The target is a NifU family protein from Oscillibacter.

Target sequence: MEKRVKDLIAEINSFTSEGGFSVKFIALTAENVVKLRLEGPEVAAAQATMKSVIEQMAKTYMPEISGLEFV

Starting nanobody, numbered sequentially: QVQLVESGGGLVQAGGSLRLSCAASGATDGIILYTWFRQAPGKEREFVAAVVVGDGITTYLPSVKGRFTISRDNAKNTVYLQMSSLKPEDTAVYYCGGLELLPGGRRLLAYYWGQGTQVTVSS

The structures and binding effects here are model predictions, and experiments might show something different.

## G54N

Binder G54, in CDR2, has no steady contact with the target. What does G54N do?

Prediction: Computed binding stays about level, and the change is dropped. N54 packs against and hydrogen-bonds to target Q56, but binder V53 loses its backbone bond to that residue, perhaps an even trade.

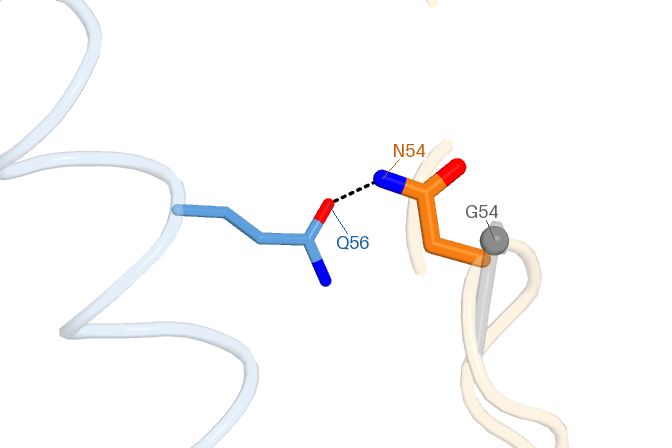
G54N beside target Q56, with the old residue gray, the new orange and the target blue. The close-ups each come from a single predicted structure, whose polar contacts are dashed; the description keeps to bonds found in a majority of the models.

## L101T, L102Y, R107Y, Y111W

In CDR3, L101 touches target M57 and Y61, L102's backbone bonds to Y61, R107 grazes E11, and Y111 rests on F15. How do L101T, L102Y, R107Y and Y111W fare together?

Prediction: The variant is far inferior by the score and is discarded. It cannot be placed reliably on the target, so no contacts identify the cause.

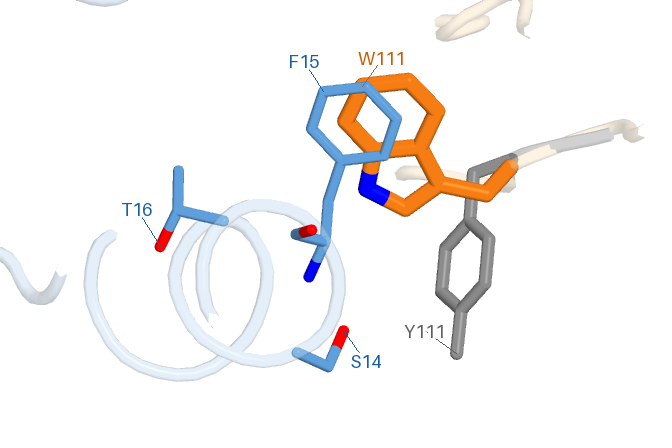
Y111W near target S14, F15 and T16, overlaid on the earlier pose.

## D55N, I57Q, L102W, L108G

Binder D55 hydrogen-bonds to target S52, I57 touches A48, L102 bonds to Y61, and L108 meets E11 and Y61. What follows from D55N, I57Q, L102W and L108G?

Prediction: Computed binding drops sharply, so the starting design stays. The pose is uncertain. Glycine at 108 removes a packing side chain and may loosen the loop, though any of the changes could contribute.

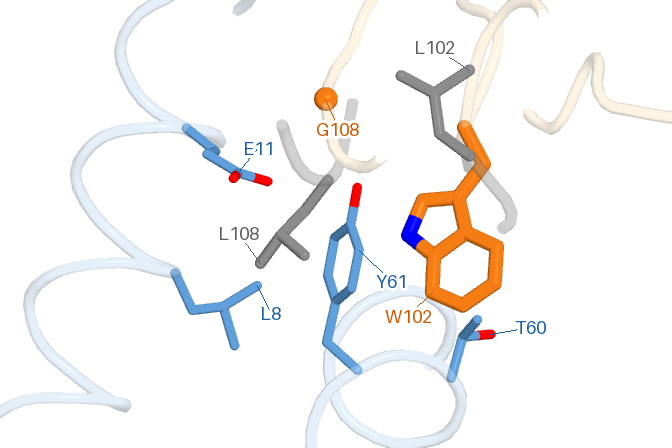
L108G and L102W with target L8, E11, T60 and Y61.

## L33M, I57V, L102Y, L108H

Binder L33, in CDR1, lies against target F15 and V53. What if L33M joins I57V, L102Y and L108H, at positions facing target A48, Y61 and E11?

Prediction: Expected affinity is about unchanged, and nothing is kept. M33 and Y102 preserve the old contacts, V57 adds target T49, and H108 adds packing on L8 and a hydrogen bond to E11. Extra contacts need not mean a better design.

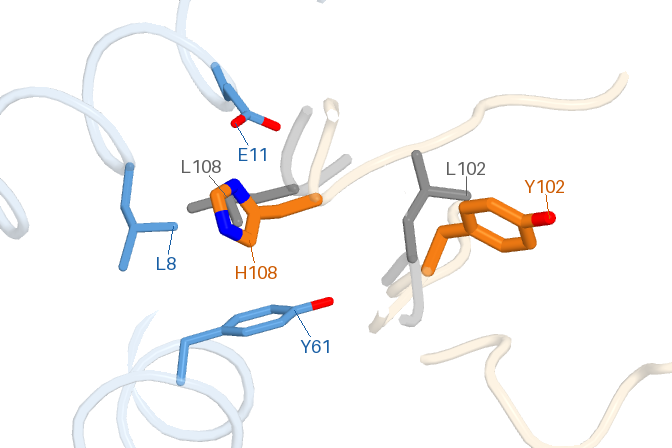
L108H and L102Y with target L8, E11 and Y61.

## L101K, P103L, L108Y, L109I

Binder L101 touches target M57 and Y61, L108 meets E11 and Y61, L109 meets E11, I12 and M57, and P103 has no steady partner. What do L101K, P103L, L108Y and L109I do?

Prediction: This is a better predicted binder and becomes the working design. K101 keeps leucine's packing, probably through its long carbon chain, and adds packing and a hydrogen bond to target T60. Y108 spreads onto target D7 and L8, though its backbone bond to Y61 goes. I109 keeps the same partners, and L103 only brushes T60 and Y61. Broader coverage of the helices may explain the joint gain.

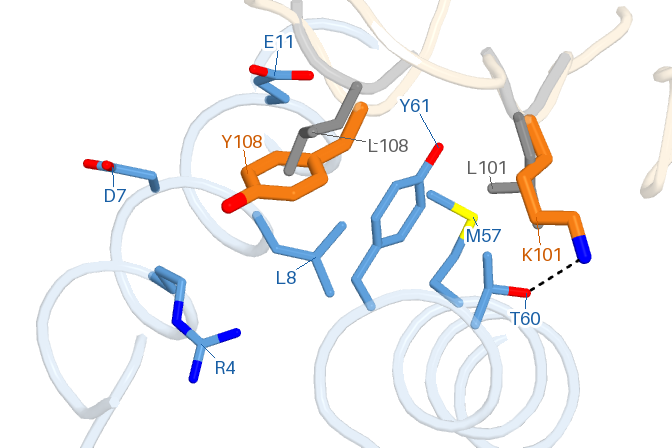
L108Y and L101K with target D7, L8, E11, M57, T60 and Y61.

## K101L, L102S, Y108L, I109L

Binder K101 and L102 bond to target T60 and Y61 respectively, while Y108 and I109 hold E11. How does the design respond to K101L, L102S, Y108L and I109L?

Prediction: The set is expected to reduce affinity and is rejected. The hydrogen bond to target T60 and the packing on D7 and L8 disappear. L103 remains, so it is evidently not enough to sustain the earlier gain here.

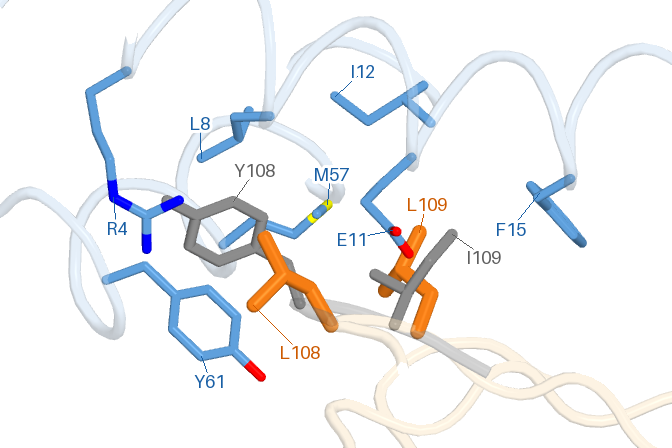
Y108L and I109L with target L8, E11, I12, M57 and Y61.

## L102G

Binder L102 bonds to target Y61 through its backbone. What happens when L102G removes the side chain?

Prediction: Computed binding goes down, so leucine stays. The backbone bond survives, but binder A50 and T59 lose packing on target T49, and binder Y111 leaves S14. Glycine's flexibility may unsettle the wider fit.

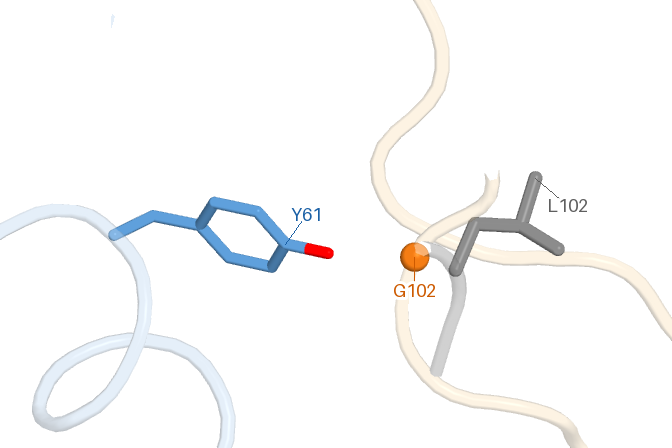
L102G beside target Y61.

## L33S, K101Y, L102I, L103F

Binder L33 contacts target F15 and V53, while K101, L102 and L103 lie along the target's T60 and Y61. What comes of L33S, K101Y, L102I and L103F?

Prediction: This much poorer predicted binder is set aside. No dependable pose emerges. Small, polar serine may suit the hydrophobic patch badly, but its effect is not isolated.

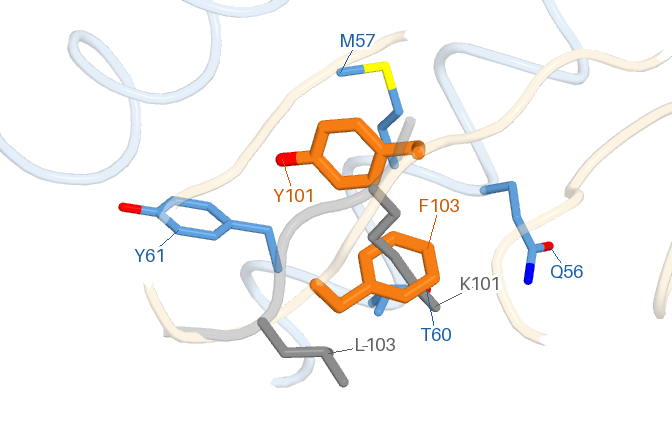
K101Y and L103F with target Q56, M57, T60 and Y61.

## Y111L

Binder Y111 lies against target S14, F15 and E18, hydrogen-bonding to E18. Does Y111L matter?

Prediction: The two are comparable by the score, and tyrosine is retained. L111 touches only F15, while binder F37 and F47 gain contacts with target E18 and G19, possibly offsetting losses here and elsewhere.

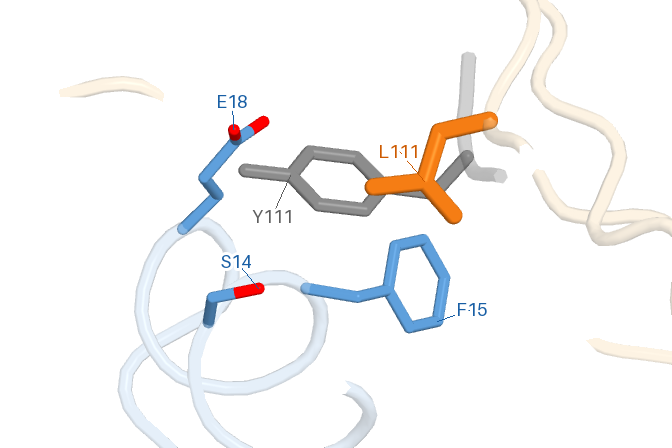
Y111L with target S14, F15 and E18.

## I32K, G98R, G104F, Y108D

Binder I32 touches target M57, G98 grazes F15, G104 grazes Y61, and Y108 covers D7, L8, E11 and Y61. What about I32K, G98R, G104F and Y108D?

Prediction: Together they are expected to hurt badly, and none is kept. The complex cannot be modelled with confidence. New charges beside hydrophobic or like-charged target residues are a plausible cause.

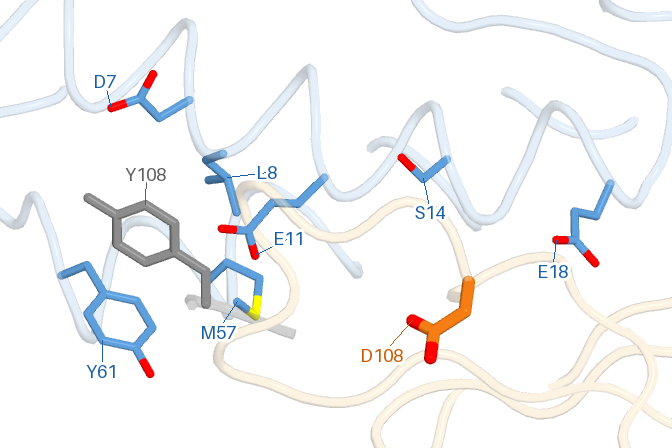
Y108D overlaid on the earlier pose, with target residues including D7, L8, E11 and Y61.

## I57L, R107K, Y108L, Y111D

Binder I57 meets target A48, R107 and Y108 meet E11, and Y111 bonds to E18. Where do I57L, R107K, Y108L and Y111D lead?

Prediction: Computed binding falls steeply, and the working design stands. Without a trustworthy pose the reason is unclear. Since leucine is tolerated at 111, repulsion between D111 and target E18 seems likelier than loss of the ring alone.

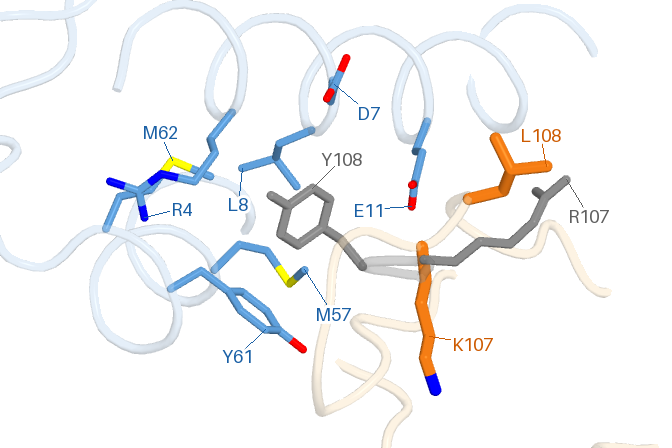
Y108L and R107K overlaid on the earlier pose, near target D7, L8, E11 and Y61.

## L33V, T59F, L99I, K101F

Binder L33 and L99 touch target F15, T59 hydrogen-bonds to A45 and T49, and K101 bonds to T60. What results from L33V, T59F, L99I and K101F?

Prediction: The variant is greatly inferior by the score and is dropped. Its placement is unresolved. Phenylalanine cannot make the side-chain hydrogen bonds of T59 or K101, which may be part of the cost.

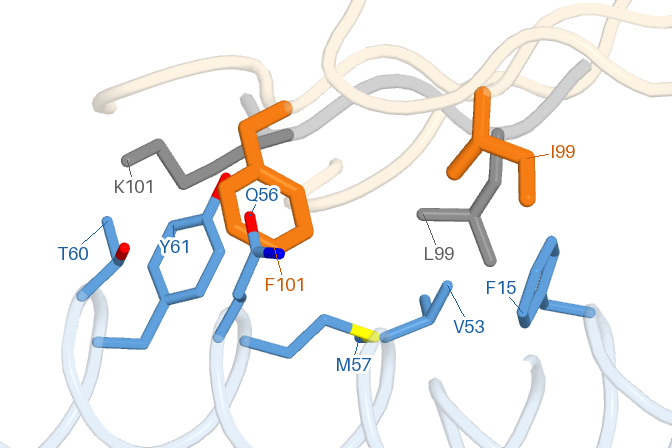
K101F and L99I with target F15, V53, M57, T60 and Y61.

## A110Y

Binder A110, in CDR3, makes no steady target contact. What is the effect of A110Y?

Prediction: It is expected to reduce affinity severely, so alanine remains. There is no reliable pose, and contacts do not explain the loss. A bulky ring might distort the loop carrying binder I109 and Y111.

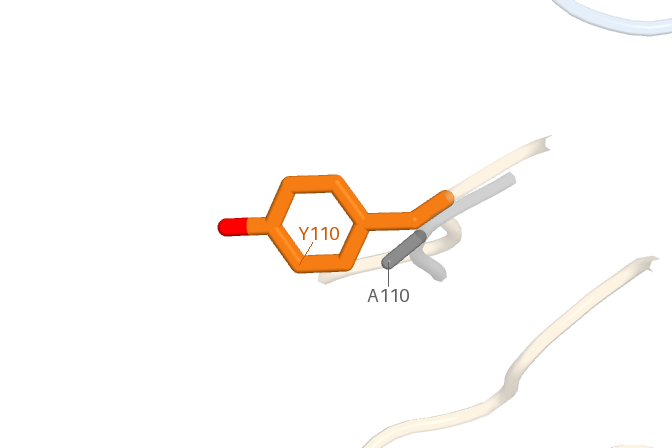
A110Y overlaid on the earlier pose, with no target residue close enough to draw.

## Y108D

Binder Y108 covers target D7, L8, E11 and Y61. What does Y108D do alone?

Prediction: It gives a far poorer predicted binder and is rejected. The pose is uncertain, but aspartate removes the ring and probably puts negative charge beside target D7 and E11. This change could suffice to explain the loss in the earlier set containing it.

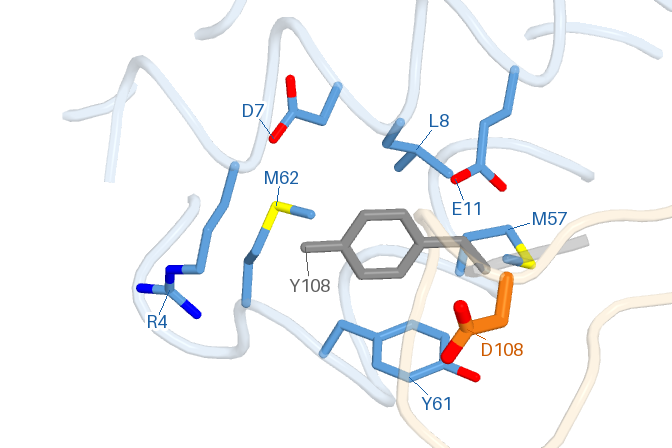
Y108D overlaid on the earlier pose, near target D7, L8, E11, Y61 and M62.

## Y108T

How does Y108T, an uncharged replacement, fare against the same target patch of D7, L8, E11 and Y61?

Prediction: Computed binding goes far down, and Y108 stays. No convincing pose is found. Charge alone therefore seems insufficient to explain this position, which probably needs a side chain large enough to pack across the patch.

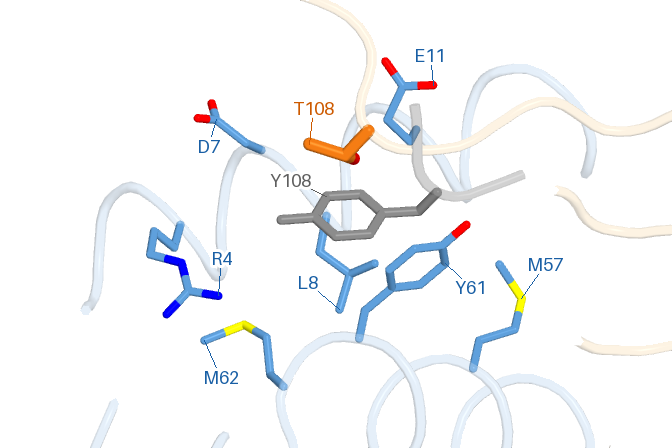
Y108T with target D7, L8, E11, Y61 and M62.

## T58I

Binder T58, in CDR2, only brushes target T49. What does T58I bring?

Prediction: The change is expected to enhance affinity and enters the working design. I58 still only brushes T49, and binder V53 loses its backbone bond to target Q56, so the contacts leave the gain unexplained.

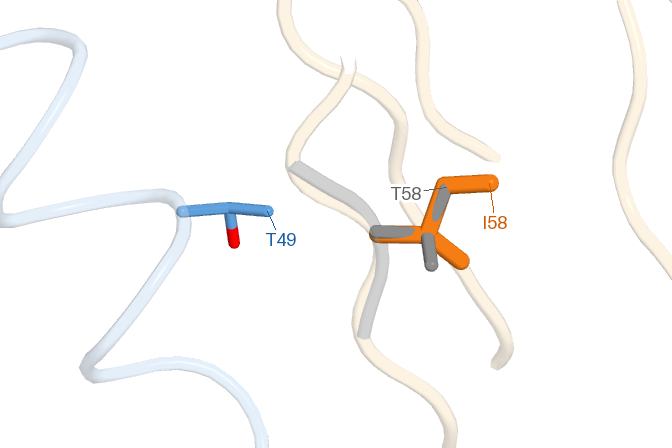
T58I beside target T49.

## I109L

Binder I109 packs against target E11, I12 and M57, with a backbone bond to E11. Does I109L make a difference?

Prediction: The variant is inferior by the score, so isoleucine stays. L109 keeps those contacts and adds target L8. Despite some gains elsewhere, binder L33 loses target F15, L99 loses target V53, and Y111 loses its bond to E18. The different branching may shift how the binder sits.

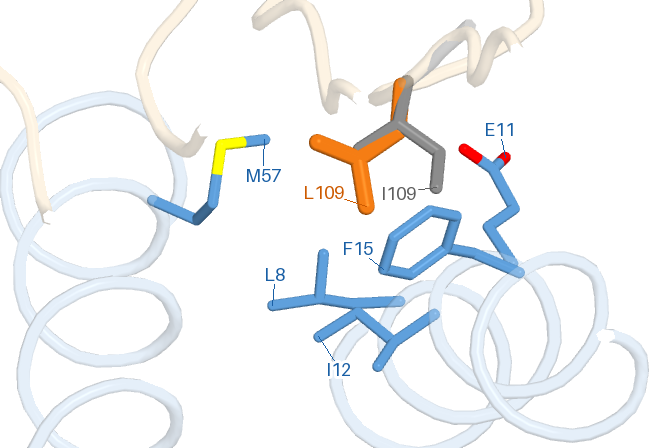
I109L with target L8, E11, I12, F15 and M57.

## L33Y

Binder L33 sits against target F15 and V53. What happens with L33Y?

Prediction: Computed binding goes up greatly, and the change is kept. Y33 holds both partners and also reaches target T49 and M50. Binder F37 gains packing on target E18, and binder V53 regains its bond to Q56. The larger ring probably fills this mostly hydrophobic space between helices more completely.

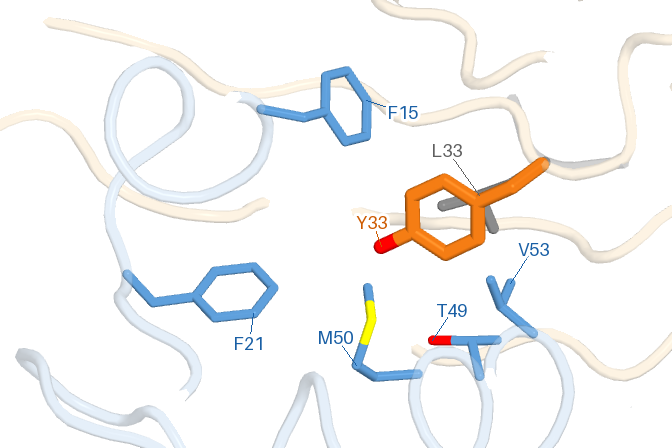
L33Y with target F15, F21, T49, M50 and V53.

## What does this target want from a binder?

The best design carries L33Y, T58I, L101K, P103L, L108Y and L109I, and is a far better predicted binder than the start.

Final sequence: QVQLVESGGGLVQAGGSLRLSCAASGATDGIIYYTWFRQAPGKEREFVAAVVVGDGIITYLPSVKGRFTISRDNAKNTVYLQMSSLKPEDTAVYYCGGLEKLLGGRRYIAYYWGQGTQVTVSS

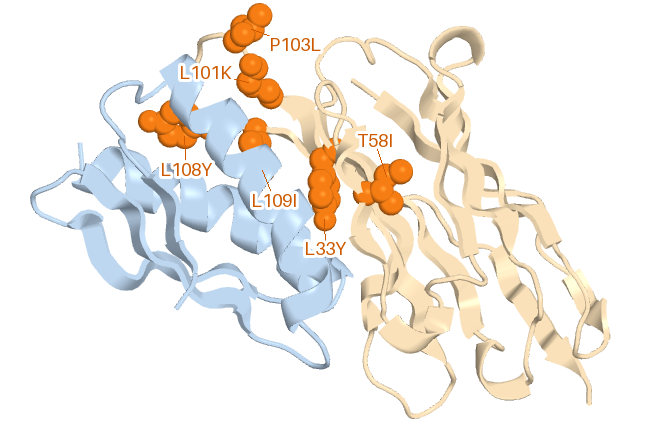
The final complex, with the target pale blue, the binder pale orange and the changed side chains as orange spheres.

The predictions favor broad packing across the target's helices. That means tyrosine at binder 33 against target F15, T49, M50 and V53, tyrosine at 108 across D7, L8, E11 and Y61, and isoleucine at 109 against I12 and M57. They also favor isoleucine at 58, for unclear reasons. Hydrogen bonds from binder T59 to target T49 and binder K101 to target T60 accompany this packing, though neither is tested alone. Position 111 accepts tyrosine or leucine against target F15.

The predictions disfavor short polar or acidic residues at binder 108, glycine at 102 and tyrosine at 110. The last two suggest that side chains can matter without packing on the target, perhaps by shaping CDR3.